Scientist: The target is a 2Fe-2S iron-sulfur cluster-binding protein from Flavobacteriaceae: MKKITIGESSFEFKKGTSMSDLYDFDTVIPFQCLKGRCGRCLVKTNYGDLGEITSKEKKLLKRLGFSIEEHRLLCQCTLEENSEVLPVLI

The starting nanobody, numbered sequentially along its chain, is: QVQLQESGGGLVQAGGSLRLSCAASGSIPNVNFQGWYRQAPGKQRELLASILFGGYKKYADSVKDRFTISRDNAKNTVYLQINSLKPEDTAVYYCNSMLLGGFPDIDDYWGQGTQVTVSS

The two are predicted to dock like this:
């Protein structure tokens, strides 16, 4: 089991679990499309491994003005190691 | 169907200020990204400021101390206040609105641009 920390909350999933599964949990992340199209799941990364960033994800992050070195679209992530993220759009 | 109209550009001396306006024609429901860009001749278009998802504001580092984005929902208008202008700010300024995550993926709307010219 690996842990994802979102602000003050933490959740455990099997390694490789899609972070879109957080949609059904009570998080502060305002998930909507779950397809990397809307940007609502934007987070700032602190540490961990959230899987590879896709070209689609990079393009949207750059279009919205966010650094791909410090940001992900959480719905496009997989939980590969214990990781921590902070919400941006709250 | 949606048209954006920029206004407020012009010639201004260095150190001056302008307020740019971006009015939408017609009734535009709930766009979730509104931004201001600029493009100088021979340069790529650059994002300056944006409002996302009902209030989060983001600024490019190059302008964050001088530019302010705001929105008047009653007038369906987005503003960019541009202060302490420098000759390097000379460009065509464009407003953009997007409905992200819809079907199709993005409804993307641009104005025609307004020229800002800063003289020394």
């Amino acid at each position: 089991m690996k842990k994802i920390t979102i602000g003050e909350s933490s959740f455990e999933f099997k390694k490789g679990t899609s972070m879109s599964d957080l949609y059904d949990f009570d998080t502060v992340i305002p998930f909507q499309c779950l397809k990397g199209r809307c940007g609502r799941c934007l987070v700032k990364t602190n540490y961990g491994d959230l899987g590879e960033i896709t070209s689609k994800e990079k393009k949207l992050l750059k279009r919205l003005g966010f650094s791909i070195e410090e940001h992900r679209l959480l719905c496009q992530c997989t939980l590969e190691e214990n990781s921590e993220v902070l919400p941006v759009l709250i | 169907q949606v048209q954006l109209q920029e206004s407020g550009g012009g010639l201004v001396q260095a150190g001056g200020s302008l307020r740019l306006s971006c009015a939408a024609s017609g009734s535009i429901p709930n766009v979730n990204f509104q931004g201001w860009y600029r493009q100088a001749p021979g340069k790529q278009r650059e994002l300056l400021a944006s409002i996302l998802f009902g209030g989060y504001k983001k600024y490019a580092d190059s302008v964050k101390d001088r530019f302010t984005i705001s929105r008047d929902n009653a007038k369906n208008t987005v503003y960019l206040q541009i202060n302490s202008l420098k000759p390097e700010d000379t460009a065509v300024y464009y407003c953009n609105s997007m409905l992200l995550g819809g079907f199709p993926d993005i409804d993307d709307y641009w104005g025609q641009g307004t020229q800002v010219t800063v003289s020394s």

Colleague: All structures and binding effects here are computed predictions, not measurements.

Scientist: What does I28T, written I28→T, do in the pair I28→T + N32→D? In the binder's CDR1, I28 has no steady contact and N32 grazes target R40.

Colleague: Predicted affinity is about the same, so the start remains the working design. T28 stays out of contact, and D32 forms a salt bridge with target R40 without evident net gain.

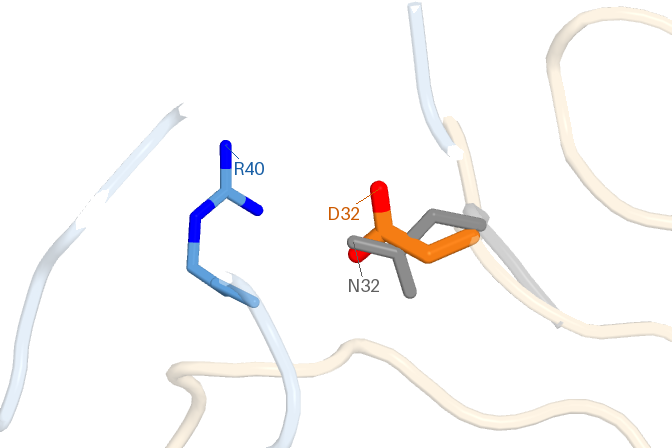
N32→D beside target R40, with the old side chain gray, the new one orange and target residues blue. The close-ups each come from a single predicted structure, whose polar contacts are dashed; only those that persist from model to model count as bonds in the text.

Scientist: And M98→I + L100→I in CDR3? M98 rests against target R63, and L100 against target C38.

Colleague: The variant is less likely to bind, by the model, and has no reliable pose. Isoleucine branches near the backbone and may fit less easily, but either substitution could be responsible.

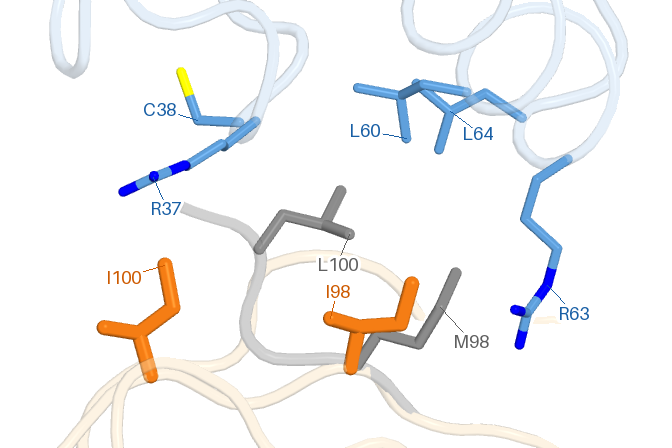
M98→I and L100→I with target R37, C38, L60, R63 and L64.

Scientist: What if the pair is K58→R + L100→I? In CDR2, K58 touches target G65 and F66 and hydrogen-bonds to the G65 backbone.

Colleague: Predicted binding is weaker, and the placement is again uncertain. Arginine keeps the charge, though its broader tip may fit differently.

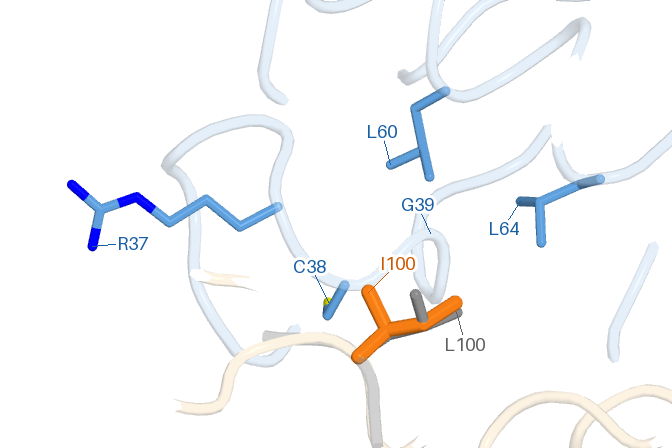
L100→I with target R37, C38, G39, L60 and L64.

Scientist: How about L100→I + D105→E? D105, also in CDR3, makes no lasting contact.

Colleague: It is inferior by the score. I100 touches target C38 and L60, E105 stays free, and the binder's G102 backbone bonds to target R37. These contacts don't explain the decline.

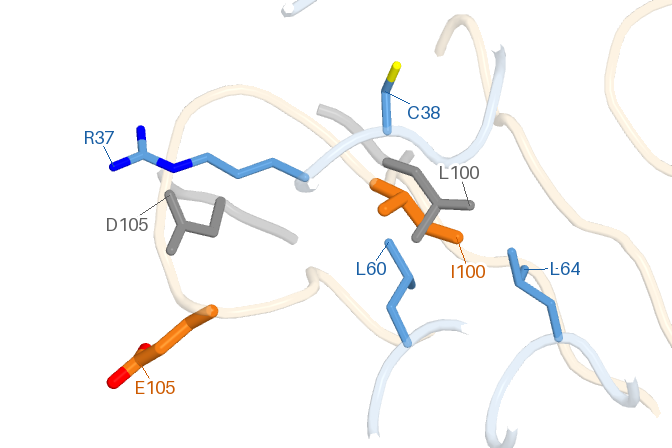
L100→I and D105→E with target R37, C38, L60 and L64.

Scientist: Next is L100→I + G101→R. G101 shares a backbone hydrogen bond with target R37.

Colleague: Predicted affinity is higher, and this becomes the working design. R101 has no steady contact, and I100 only brushes the target. The binder's G102 bonds to target R37, while binder Y37 and N96 hydrogen-bond to target R63. Since the other I100 variants fare poorly, R101 may help by reshaping the loop, though it is never tested alone.

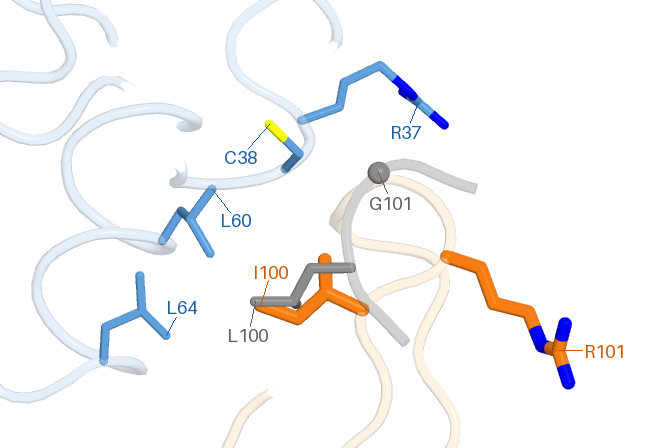
L100→I and G101→R with target R37, C38, L60 and L64.

Scientist: What about S50→T + Y56→A? S50 skims target L64, and Y56 in CDR2 covers target F66, V88 and L89.

Colleague: The pair is predicted to be severely damaging, with no dependable pose. Alanine probably leaves that hydrophobic patch uncovered, though T50 may contribute.

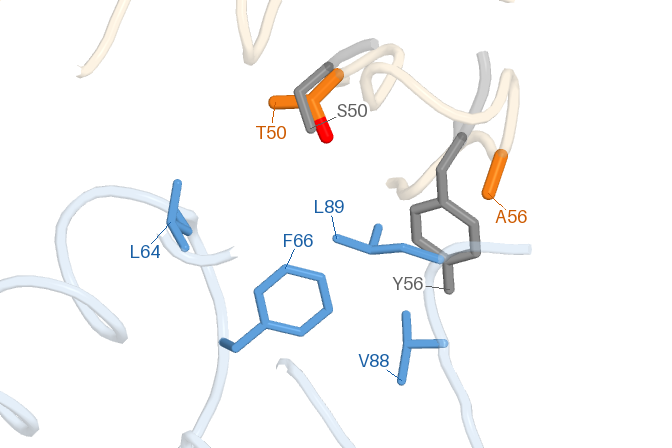
S50→T and Y56→A with target L64, F66, V88 and L89.

Scientist: And Y56→I + K58→M, which replaces that tyrosine and the lysine bonded to target G65?

Colleague: Predicted binding is weaker. I56 reaches only target L89, M58 meets target F66 and V88 without the hydrogen bond, and binder L52 loses target L64. Hydrophobicity alone seems insufficient here.

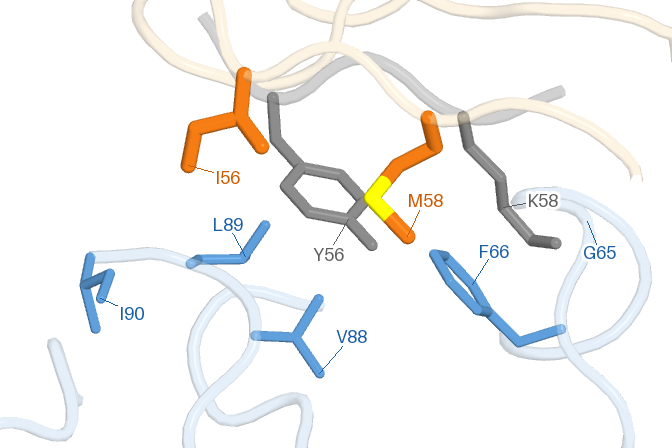
Y56→I and K58→M with target G65, F66, V88, L89 and I90.

Scientist: How does F33→Y + P104→R fare? F33 in CDR1 leans on target L64, while P104 in CDR3 has no steady partner.

Colleague: Predicted affinity is lower, and the pose shifts. Y33 keeps target L64 and R104 reaches target C33 and L34, but the binder's G102 bond to target R37 and Y56 contact with target V88 disappear. The new contacts apparently don't compensate.

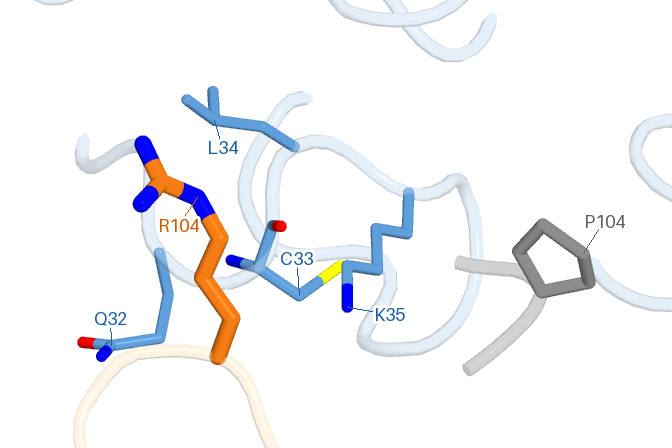
P104→R with target Q32, C33, L34 and K35.

Scientist: Then L52→F + I100→R? L52 in CDR2 sits against target L64 and F66, and I100 lightly touches target R37, C38, L60 and L64.

Colleague: By the model, this is far less likely to bind, and no convincing pose emerges. Phenylalanine may crowd its site, or arginine may be repelled by target R37.

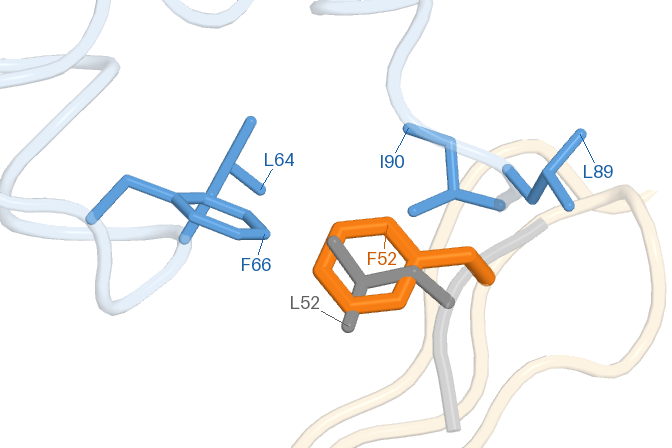
L52→F with target L64, F66, L89 and I90.

Scientist: What happens with Y56→N + F103→Y? Y56 covers the hydrophobic patch. F103 in CDR3 lies along target R37, K56, K59 and L60, its backbone bonded to R37.

Colleague: Predicted binding is much weaker, with the pose unresolved. Small, polar asparagine seems a poor match for that patch, although this pair can't separate the effects.

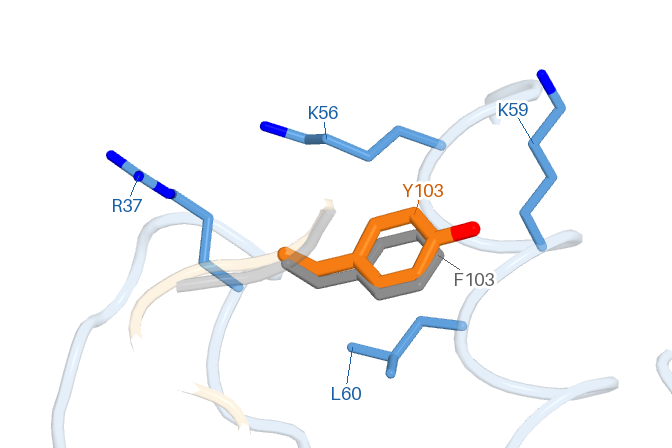
F103→Y with target R37, K56, K59 and L60.

Scientist: And N32→D + G55→V? Neither N32 nor CDR2's G55 has a steady contact in the working design.

Colleague: Predicted affinity is much higher, making this the working design. D32 forms a salt bridge with target R40, and V55 meets target L89. Binder Y56 adds target L42 and a hydrogen bond to H71, and binder I100 settles against target C38. D32 brought no evident gain earlier, which suggests that valine's hydrophobic contact matters, but its partner and background differed then.

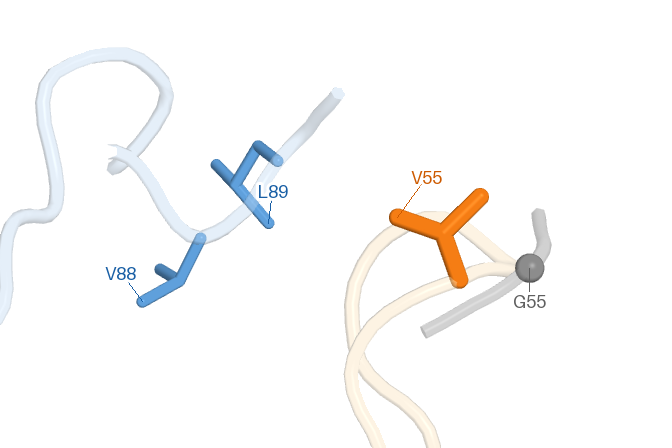
G55→V with target V88 and L89.

Scientist: What of F53→V + V55→I? F53 in CDR2 spans target G39, R40 and L89, and V55 also touches L89.

Colleague: It is far inferior by the score. V53 loses target G39, I55 merely grazes target I90, and binder Y56 loses target L42 and H71. The loop's fit seems sensitive to side-chain size.

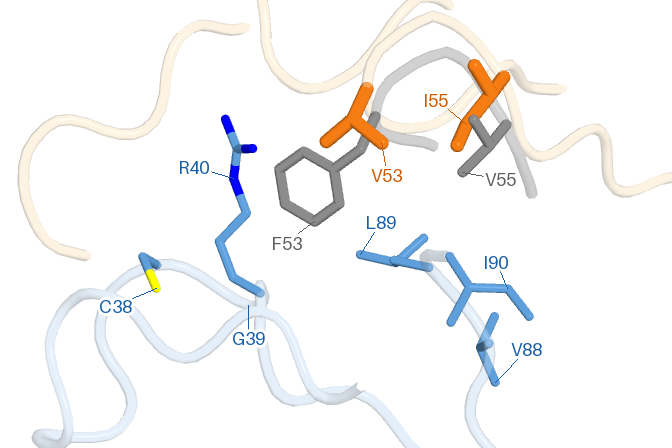
F53→V and V55→I with target C38, G39, R40, V88, L89 and I90.

Scientist: Consider L52→I + Y56→V. L52 contacts target L64 and F66, while Y56 now reaches target L42, F66, H71, V88 and L89.

Colleague: Predicted affinity is lower. I52 keeps both partners, but V56 retains only target V88 and L89, so its shorter reach is the likelier cause.

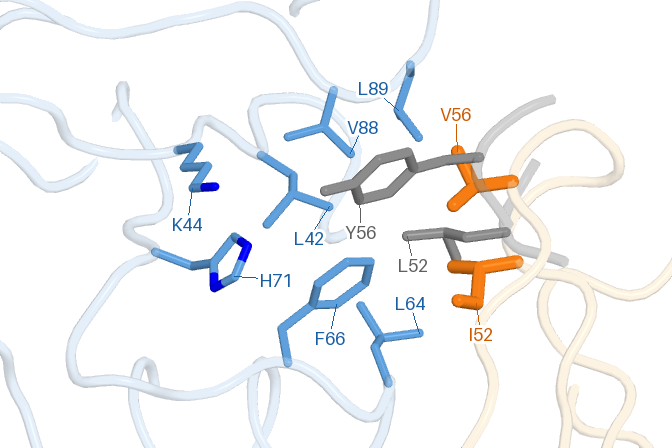
L52→I and Y56→V with target L42, K44, L64, F66, H71, V88 and L89.

Scientist: And Y56→M + I100→E, replacing that tyrosine and the isoleucine against target C38?

Colleague: That is predicted to be very damaging, and the model can't place the binder confidently. Glutamate may be costly in the largely nonpolar spot beside target C38, on top of any cost from methionine.

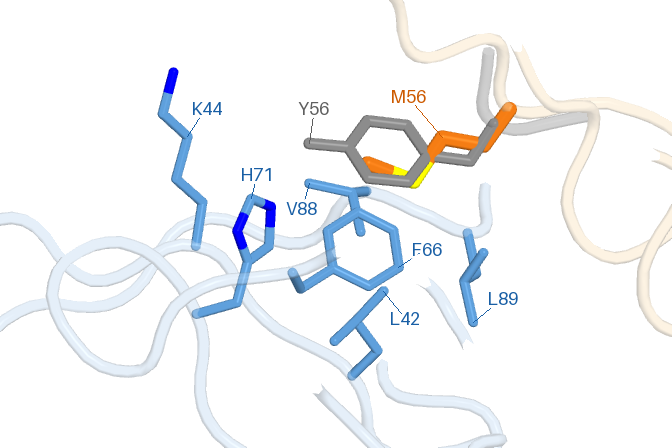
Y56→M with target L42, K44, F66, H71, V88 and L89.

Scientist: What about Y56→M + G102→D? G102's backbone hydrogen-bonds to target R37.

Colleague: Predicted binding is weaker. M56 keeps target F66, V88 and L89 but loses L42 and H71. D102 trades the backbone bond for a salt bridge with target R37. Methionine's flexibility or the loss of glycine's backbone freedom could be responsible.

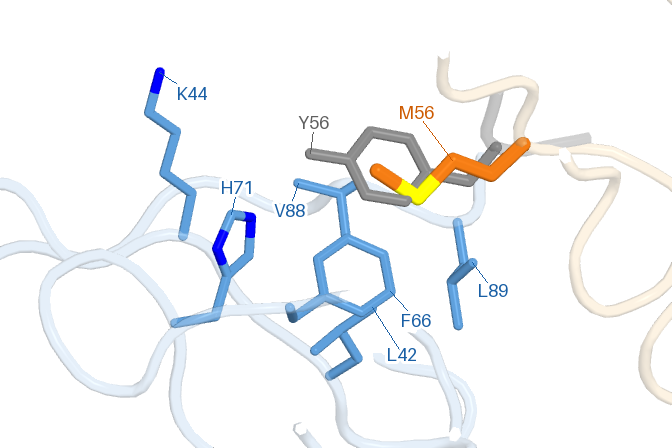
Y56→M with target L42, K44, F66, H71, V88 and L89.

Scientist: How about Y56→L + F103→Y? Y56 hydrogen-bonds to target H71, and F103 now lies along target R37, K59, L60 and R63.

Colleague: The pair is predicted to be tolerated, leaving the working design in place. L56 covers target F66, V88 and L89, so the H71 bond appears dispensable. Y103 keeps a backbone bond to target R37 and its ring contacts except R63. That points toward asparagine as the trouble in Y56→N + F103→Y.

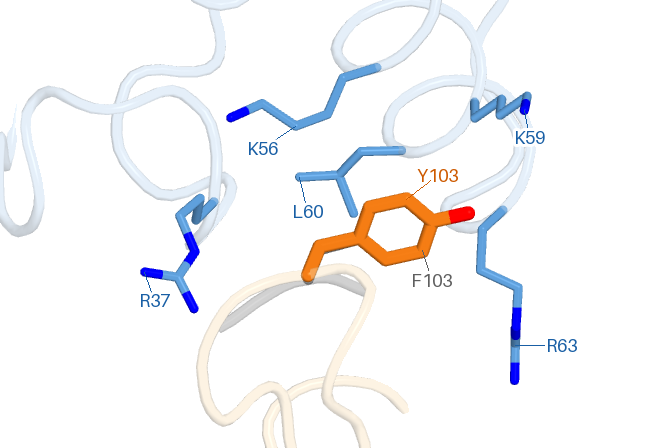
F103→Y with target R37, K56, K59, L60 and R63.

Scientist: And G102→S + D108→S? G102 bonds to target R37, and D108 in CDR3 forms a salt bridge with target R63.

Colleague: Predicted affinity is essentially unchanged, so neither is kept. Both serines only brush those arginines, binder Y37 loses its bond to target R63, and binder I100 gains target L64. These polar links may contribute little overall.

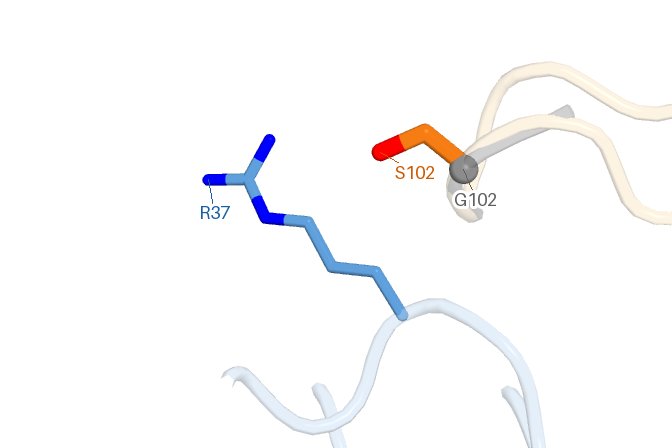
G102→S with target R37.

Scientist: What does Y56→L + L99→I do? Y56 sits on its patch, and L99 in CDR3 has no steady contact.

Colleague: It is level by the score, and the working design stays. I99 remains free, and L56 again covers target F66, V88 and L89. Methionine reaches those too, so leucine's shape may matter.

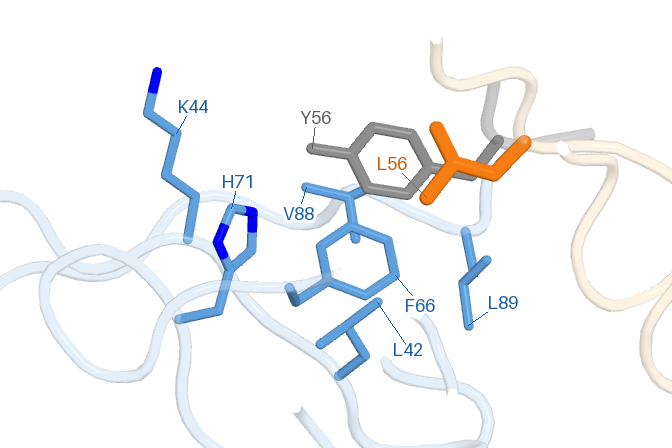
Y56→L with target L42, K44, F66, H71, V88 and L89.

Scientist: And F53→D + F103→L? F53 covers target G39, R40 and L89, and F103 lies along target R37, K59, L60 and R63.

Colleague: Predicted binding is far weaker, with no trustworthy pose. Losing two aromatic rings probably removes too much contact surface, even though aspartate could pair with target R40.

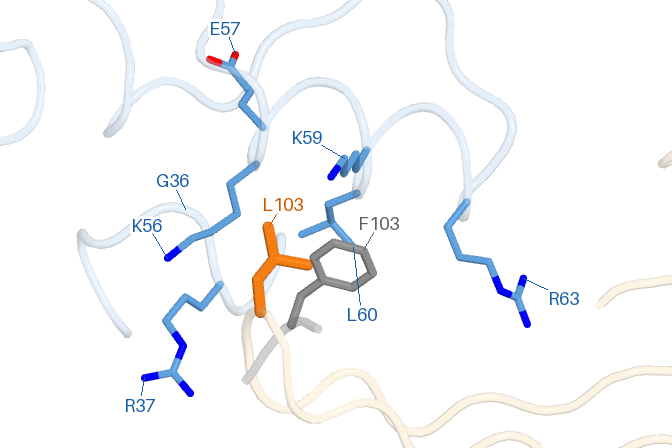
F103→L with target G36, R37, K56, E57, K59, L60 and R63.

Scientist: Which design comes out best?

Colleague: The one carrying N32→D + G55→V + L100→I + G101→R, with a confidently modelled interface and much higher predicted affinity than the start: QVQLQESGGGLVQAGGSLRLSCAASGSIPNVDFQGWYRQAPGKQRELLASILFGVYKKYADSVKDRFTISRDNAKNTVYLQINSLKPEDTAVYYCNSMLIRGFPDIDDYWGQGTQVTVSS

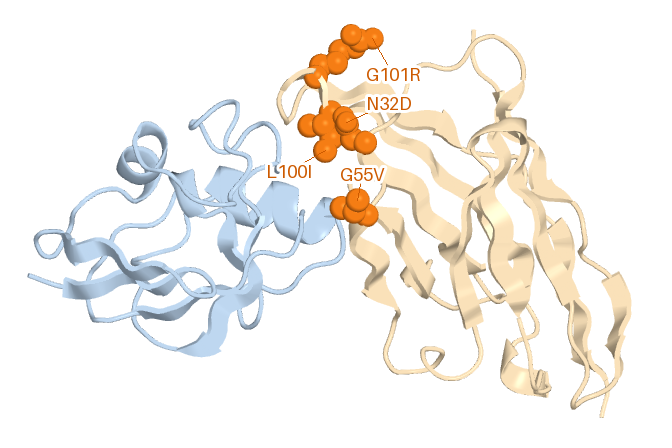
The final complex, with the target pale blue, the binder pale orange and the changed side chains as orange spheres.

Scientist: So what does this target want from a binder?

Colleague: The predictions favor hydrophobic coverage of target L64, F66, V88 and L89, supplied by binder F33, L52, F53, V55 and tyrosine or leucine at 56. In CDR3, they favor an aromatic residue at 103 with its backbone bonded to target R37, and I100 beside target C38 when accompanied by R101. Binder D32 complements target R40, and binder Y37, M98 and D108 meet target R63, although the D108 salt bridge appears replaceable.

They disfavor small, polar or beta-branched residues at binder position 56, a charge at 100, and losing the ring at 53. Those lessons are inferred from paired substitutions, and a new salt bridge is no guarantee of stronger predicted binding.